Side-chain requirements of a nanobody against a Mut7-C RNase domain protein

The target is a Mut7-C RNase domain-containing protein from Flavobacteriaceae, and its sequence here may represent a single domain. Its site consists of a helical stretch and the loops on either side.

Target sequence: MASATLNRRLRKFSESLFSKYKRSNKLPSTIIGVEHHEIQAVDHSGKYPKDLCTKLETELLKIAPLGEKGIDNYVGCCCEVRASNQLILLRLSIPISDLKFTRAIRPRTGQTIKRCQNCKQVFG

Starting nanobody (VHH): QVQLQESGGGLVQAGGSLRLSCAVSGIAVSTITAYWYRQAPGKQRELVAIILPDGSTYYADSAKGRFTISRDNTKNTVYLQMDNLKPEDTAVYYCNAYHRYVTYWGQGTQVTVSS

Computed backbone of the complex, before any changes:
């Protein structure tokens, strides 16, 4: 279960995104938080990271090349990937299986968004 | 500058075997993730097999047990060994390589399996 502090951070992140992307067609569709022990990260769906760690890259390449259509979405573009990459870059030893996630949500509505099949393969 | 050229396709009887080759120039095959895809008429392109730089391999369910992806670093070539071929394996087979956020495609080679 994700911590209360992580969920609060995710809400603050949602507010900052709305302020930054007032034009509605630019607002990312999904956001998420991730934590491992004391370290935390939040991110939104978007382009795959240009600083993607090897651990995540290796798992994603088992689906399709980065940026190509995978099972049901473009590989590397989910908020889970982007948030997890931030965390793992802070501590490269973190196993992917040890990451704890908030619910993925729409920033505008708070609606829970189901994890895509690409990310189910990588994160479970 | 990176180029992929497939060869080894052709007409084969059901139950037969073929080995496809993907000659790679401009980059060492040991540094890429290589993919084989196929596309039958009227169908979407589908993944067949994957080989990662560390040599580990992964297969689509339709290929498991019949197809083997491999590489030869001396010849700088990726292979797809296809055994026990079936008419539903008829397709254009494409080699694809991924390196450092860039992907490269070959032109494809036709495989036709007659009953």
């Amino acid at each position: 279960m994700a911590s209360a502090t992580l969920n609060r951070r995710l809400r603050k992140f949602s507010e900052s995104l709305f302020s930054k992307y007032k034009r509605s067609n630019k607002l990312p569709s999904t956001i998420i938080g991730v934590e491992h022990h004391e370290i935390q990260a939040v991110d939104h769906s978007g382009k795959y990271p240009k600083d993607l760690c090897t651990k995540l890259e290796t798992e994603l390449l088992k689906i399709a090349p980065l940026g190509e259509k995978g099972i049901d979405n473009y590989v590397g573009c989910c908020c889970e990937v982007r948030a997890s990459n931030q965390l793992i870059l802070l501590r490269l030893s973190i196993p992917i299986s040890d990451l704890k996630f908030t619910r993925a949500i729409r920033p505008r509505t708070g609606q829970t968004i189901k994890r895509c099949q690409n990310c189910k393969q990588v994160f479970g | 500058q990176v180029q992929l050229q497939e060869s080894g396709g052709g007409l084969v009887q059901a139950g037969g075997s073929l080995r496809l080759s993907c000659a790679v120039s401009g980059i060492a095959v040991s540094t890429i993730t290589a993919y084989w895809y196929r596309q039958a008429p009227g169908k979407q392109r589908e993944l067949v097999a994957i080989i990662l730089p560390d040599g580990s391999t992964y297969y689509a369910d339709s290929a498991k047990g019949r197809f083997t992806i491999s590489r030869d670093n001396t010849k700088n070539t990726v292979y797809l060994q296809m055994d026990n071929l079936k008419p539903e394996d008829t397709a254009v087979y494409y080699c694809n390589a991924y390196h450092r956020y860039v992907t490269y495609w070959g032109q494809g080679t036709q495989v036709t399996v007659s009953s």

The target's helix contributes E57, T58, L61, K62 and I63, and its loops contribute Y48, P49, K50, L52, A64, P65, L66 and E68. Numbering is sequential along each chain and follows no antibody scheme. All structures and outcomes are computed predictions about the interface, not measurements. Every swap is made in the binder, and each variant is built from and compared with the working design, the best so far.

1. Y35V, Y58D and Y101K replace tyrosines that hydrogen-bond to the target's L61 backbone, K62 and K50 backbone, respectively. Under these swaps, the interface is predicted to become much weaker. No reliable pose emerges, perhaps because so much aromatic surface disappears at once.

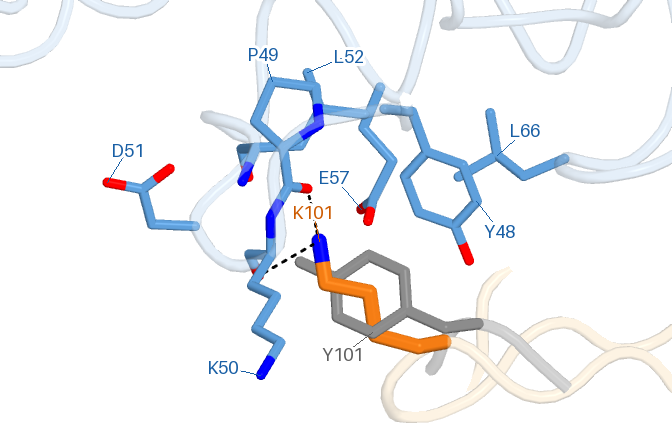
Y101K near target Y48, K50 and L66, with the old side chain gray, the new one orange and target residues blue. The close-ups each come from a single predicted structure, whose polar contacts are dashed; the text counts only contacts that most of the models share.

2. Y98F and Y101F remove the hydroxyls from CDR3 tyrosines that hydrogen-bond to target E57 and the target's K50 backbone. Were the binder to take them on, the expected result would be a large loss of binding. The complex cannot be modelled with confidence although both rings remain, suggesting that at least one hydroxyl matters.

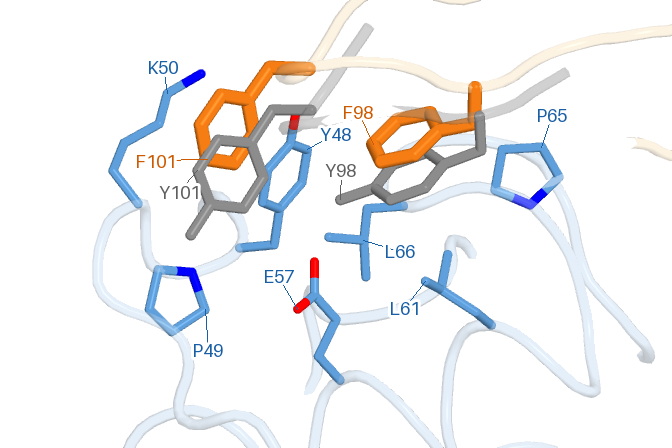
Y101F and Y98F beside target Y48, K50, E57 and L61.

3. Y98D and Y101L replace the same rings, the first lying against target E57, L61, P65 and L66, the second against target Y48, K50 and L66. Swapping them in is predicted to leave a far weaker binder. Its placement is uncertain, but aspartate plausibly loses nonpolar contact and repels target E57.

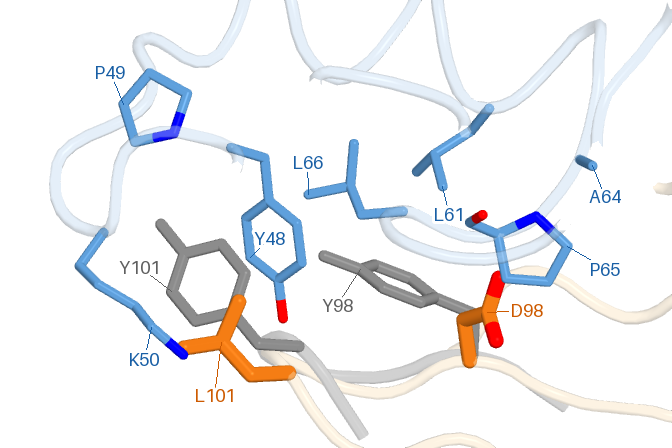
Y101L and Y98D, overlaid on the working design's pose, near target Y48, L61 and L66.

4. T33S trims a CDR1 residue touching target L61, while Y98S and Y101L replace the rings that share target L66. The modelled interface becomes much weaker. No dependable contacts can be assigned, though serine is probably too small to cover the surface that binder Y98 occupies.

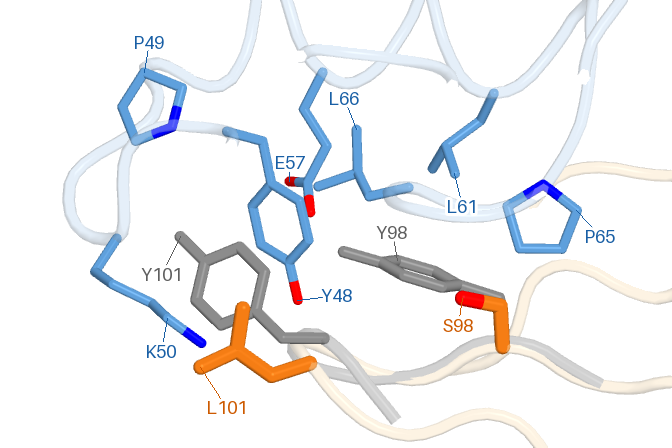
Y101L and Y98S, overlaid on the working design's pose, near target Y48, E57 and L66.

5. In CDR2, L52Y enlarges a leucine that grazes target T58, and Y58M replaces a tyrosine that lies against and hydrogen-bonds to target K62. The predicted result is a large loss of binding. The pose is unresolved, so crowding at binder position 52 and loss of the ring at 58 both remain possible causes.

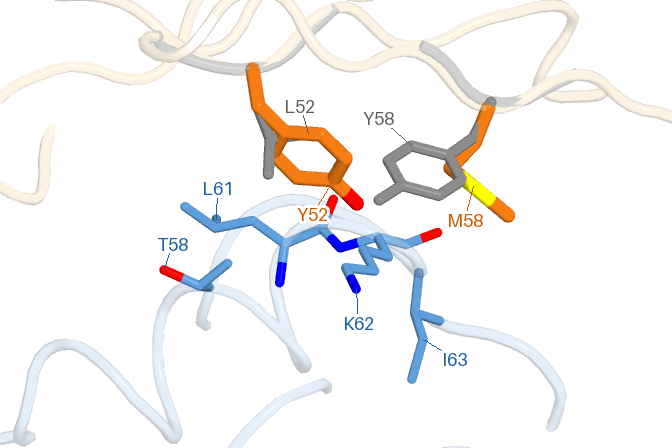
Y58M and L52Y, overlaid on the working design's pose, near target T58, L61 and K62.

6. Y58W, Y98E and Y101M alter the hydrogen-bond partners of target K62, E57 and K50, respectively. Together they are expected to leave a much weaker binder. No convincing pose is found. Glutamate beside target E57 is a plausible liability, although its effect cannot be separated from the others.

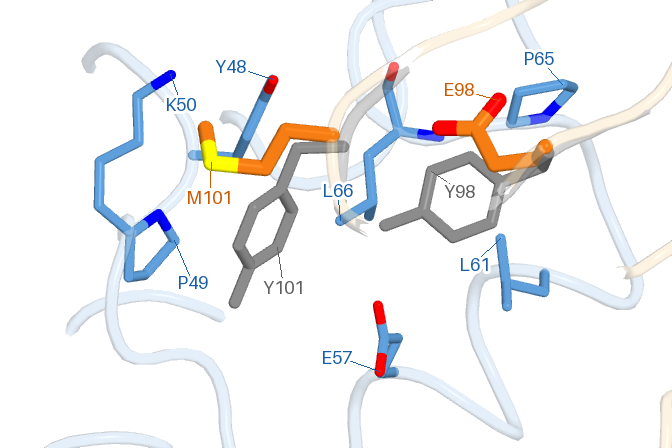
Y101M and Y98E, overlaid on the working design's pose, near target K50, E57 and L66.

7. L52M replaces the leucine grazing target T58, P53R a proline without steady target contact, and Y101M the ring against target Y48, K50 and L66. Under these swaps, the interface is predicted to become stronger, and all three enter the working design. Binder M52 lies against target T58, L61 and K62. Binder M101 gives up the backbone hydrogen bond but keeps the tyrosine's packing partners and adds target L52, while binder R53 finds no steady partner. Flexible, nonpolar methionines may fit these surfaces more closely, but no single swap can be credited.

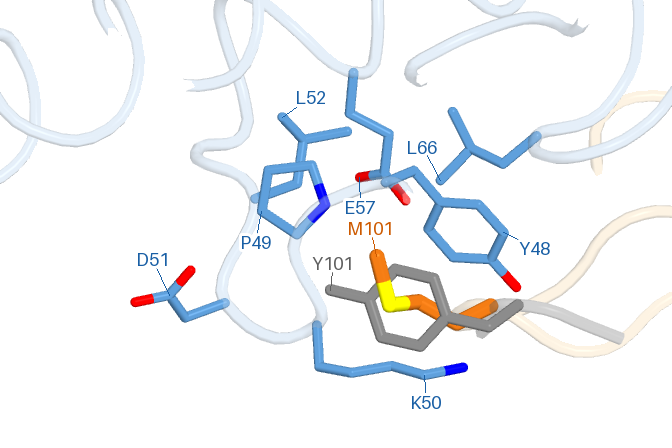
Y101M among target Y48, K50, L52 and L66.

8. T33S alters a now marginal contact with target L61, and Y58F a ring that now only rests against target K62. Y35E replaces a tyrosine that hydrogen-bonds to the target's L61 backbone and covers its A64 and P65. Were the binder to adopt them, predicted binding would fall sharply. No reliable pose remains, possibly because charged glutamate can neither donate that bond nor match the ring's packing.

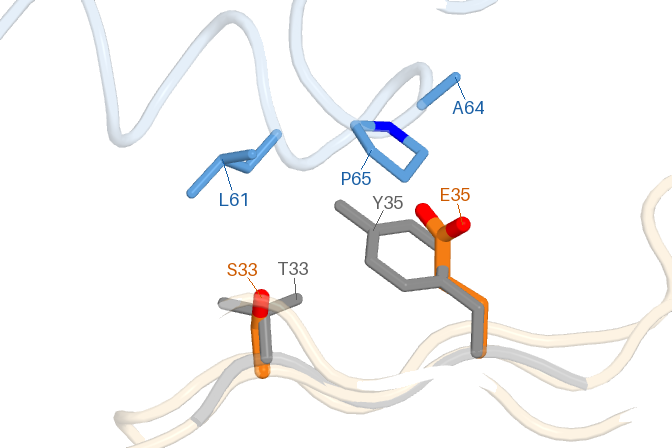
Y35E and T33S, overlaid on the working design's pose, near target L61, A64 and P65.

9. T33R, Y35G and Y98R change residues that converge on target L61, the threonine only lightly. Swapping them in is expected to leave a far weaker binder. The new contacts are uncertain, but glycine probably leaves a gap, and arginines seem ill suited to this largely nonpolar patch.

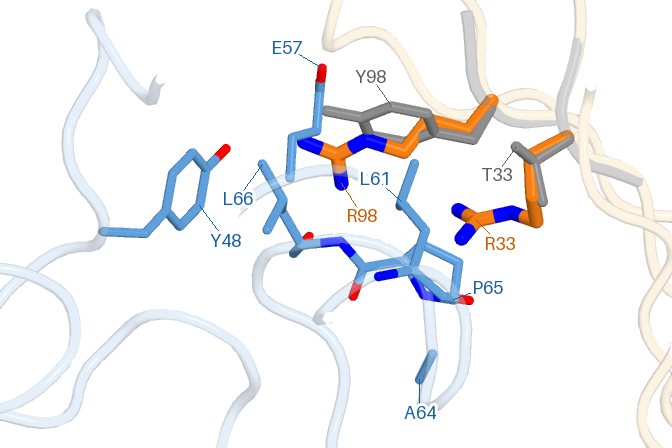
Y98R and T33R, overlaid on the working design's pose, near target E57, L61 and P65.

10. Y35F removes the hydroxyl directed at the target's L61 backbone, and Y98K replaces the tyrosine bonded to target E57. The computed interface becomes much weaker. No trustworthy pose appears, suggesting that any attraction between lysine and E57 cannot repay what the two tyrosines provide.

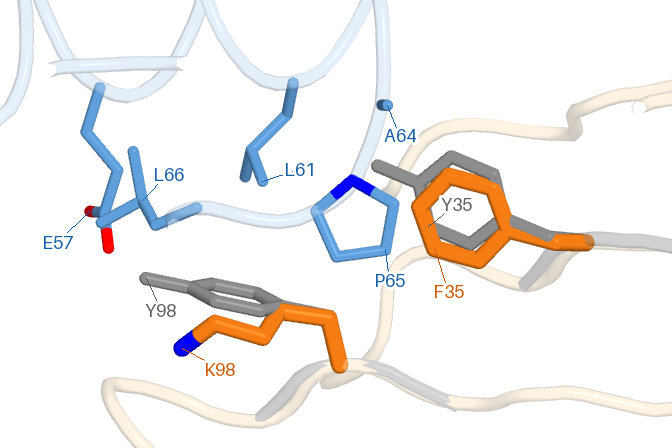
Y98K and Y35F, overlaid on the working design's pose, near target E57, L61 and A64.

11. I50V and Y58F trim residues lying against target K62, while Y98F removes the hydroxyl that meets target E57. The expected result is a large loss of binding. Conservative as the swaps are, the binder has no settled placement. The missing bond to E57 is a likely contributor, as may be true of variant 2, though the shorter valine could also matter.

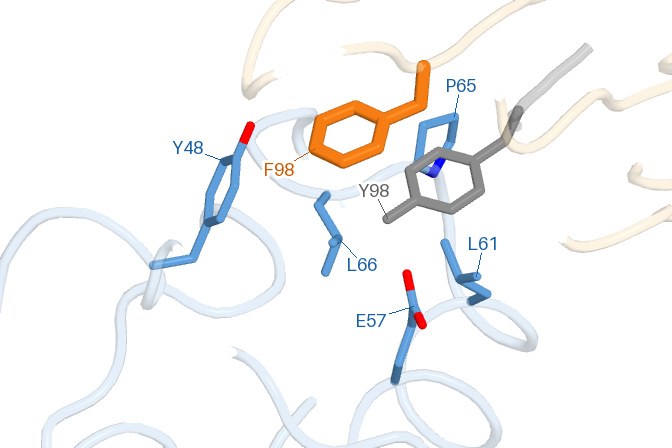
Y98F beside target E57, L61, P65 and L66.

12. Y35D and Y98L replace the rings against target P65, and T103Y enlarges a residue that just brushes it. These swaps are predicted to leave a much weaker binder. The geometry is unresolved, but a new ring at binder position 103 apparently cannot compensate for those removed.

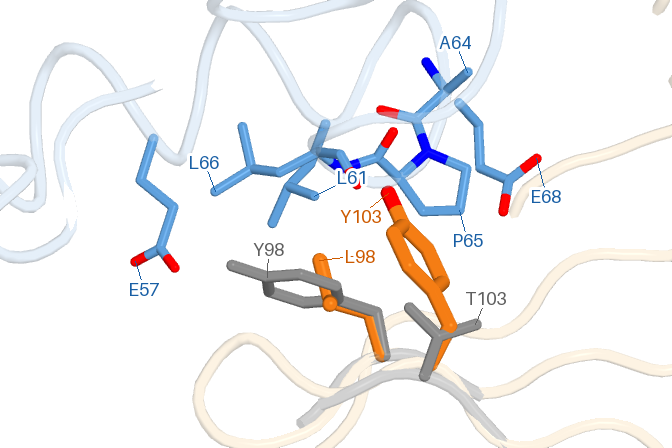
Y98L and T103Y, overlaid on the working design's pose, near target E57, P65 and E68.

13. Y58F removes the hydroxyl from the ring against target K62, and N96L replaces a CDR3 asparagine that grazes target P65. Under this pair, the interface is predicted to become stronger, and both join the working design. Binder F58 still rests against K62, and binder L96 still only grazes P65, so the contacts do not explain the gain. Less polar side chains may simply be easier to bury here.

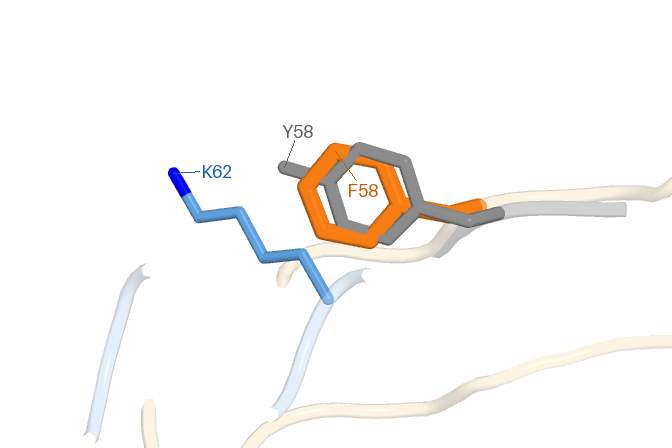
Y58F beside target K62.

14. M52L restores leucine where methionine meets target T58, L61 and K62, and M101G deletes the side chain against target Y48, K50, L52 and L66. Were the binder to take these on, the predicted result would be a large loss of binding. The leucine keeps target L61 and K62 but loses T58, and the glycine makes only a backbone hydrogen bond to target Y48. Binder Y98 also stops packing against target E57. Reduced packing across the site probably outweighs the new bond.

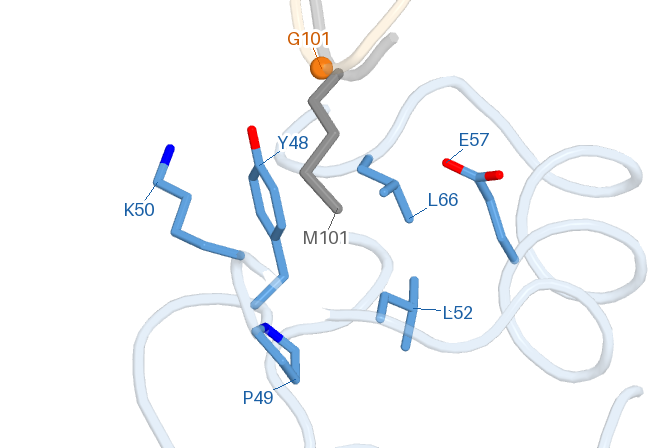
M101G among target Y48, K50, L52 and L66.

15. T33E and Y98N replace residues that both contact target L61, the tyrosine also bonding to target E57. Swapping them in is expected to leave a far weaker binder. No clear pose results, perhaps because a charge and a short amide make poor neighbours for the target's leucine.

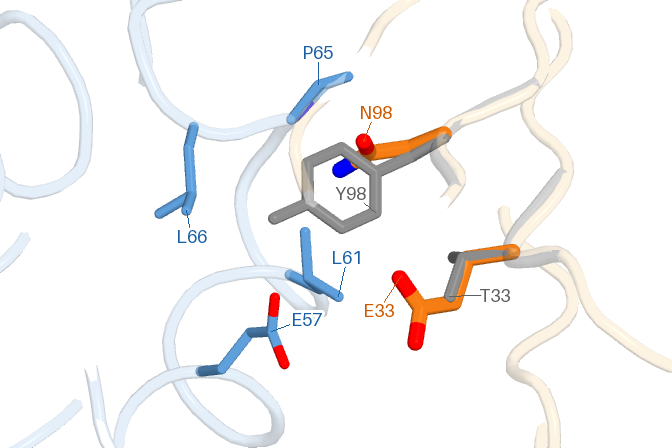
Y98N and T33E, overlaid on the working design's pose, near target E57, L61 and L66.

16. Y35E replaces the tyrosine spanning target L61, A64 and P65, and F58L the ring against target K62. The modelled interface becomes much weaker. Contacts cannot be assigned reliably, but the parallel with variant 8 suggests that glutamate is a poor fit at binder position 35.

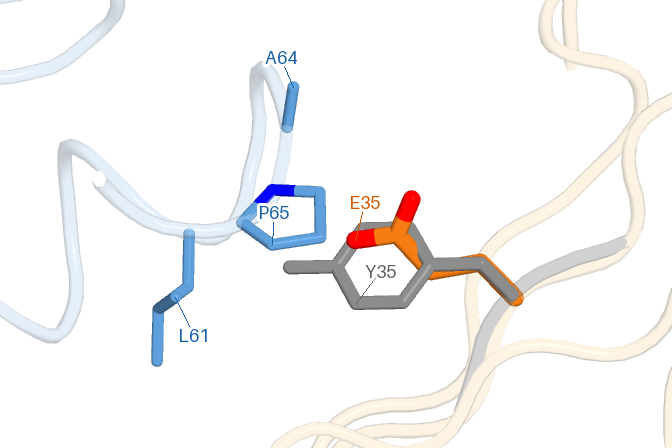
Y35E, overlaid on the working design's pose, near target L61, A64 and P65.

17. Y35L and Y98W put other hydrophobic residues in place of the tyrosines bonded to the target's L61 backbone and E57. The computed result is a large loss of binding. The binder cannot be placed with confidence, which suggests that these positions need a particular shape or hydrogen bond as well as nonpolar surface.

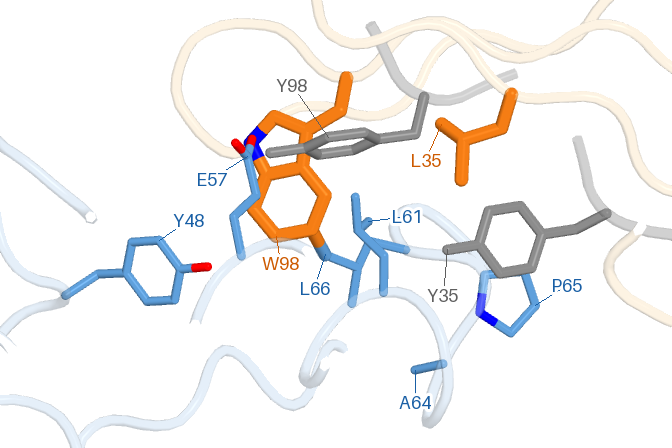
Y98W and Y35L beside target E57, L61, A64 and P65.

18. Y35F removes the hydroxyl bonded to the target's L61 backbone, and T103V puts a methyl in place of the hydroxyl of a threonine touching target P65. The pair is predicted to leave a much weaker binder. No dependable pose survives these small changes in shape, pointing to the lost backbone bond, although T103V may share responsibility.

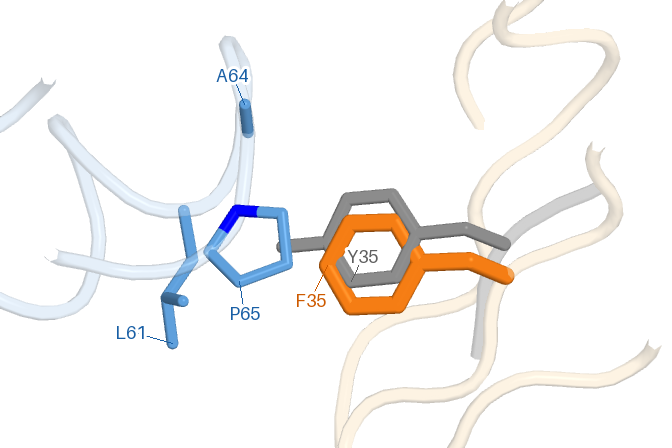
Y35F beside target L61, A64 and P65.

The best design overall is variant 13, which carries L52M, P53R, Y58F, N96L and Y101M. Its predicted binding is far better than that of the starting nanobody, and its interface is modelled with moderate confidence.

Final sequence: QVQLQESGGGLVQAGGSLRLSCAVSGIAVSTITAYWYRQAPGKQRELVAIIMRDGSTFYADSAKGRFTISRDNTKNTVYLQMDNLKPEDTAVYYCLAYHRMVTYWGQGTQVTVSS

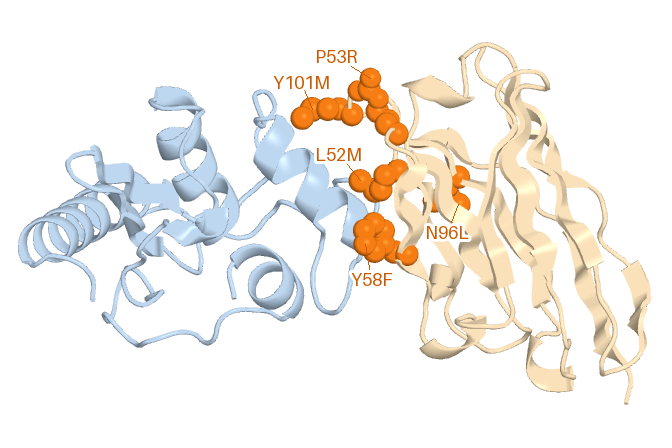
The final complex, with the target pale blue, the binder pale orange and side chains that differ from the start as orange spheres.

Against this target, the predictions favor a binder anchored by two tyrosines. Y35 hydrogen-bonds to the target's L61 backbone and covers its A64 and P65, while Y98 bonds to target E57 and lies across target L61, P65 and L66. Every variant replacing either fares far worse, even with phenylalanine, although neither is ever changed alone.

Around this core, the predictions favor nonpolar packing: methionine at binder position 52 along the helix, methionine at 101 against the loops, and I50 and F58 against target K62. Binder T33 and T103 supply small contacts with target L61 and P65, while R53 and L96 accompany the gains without a demonstrated role. The changes to avoid, on this computed evidence, are removing either anchor's ring or hydroxyl, placing charge against the patch around target L61 and P65, and stripping away the packing that the methionines provide.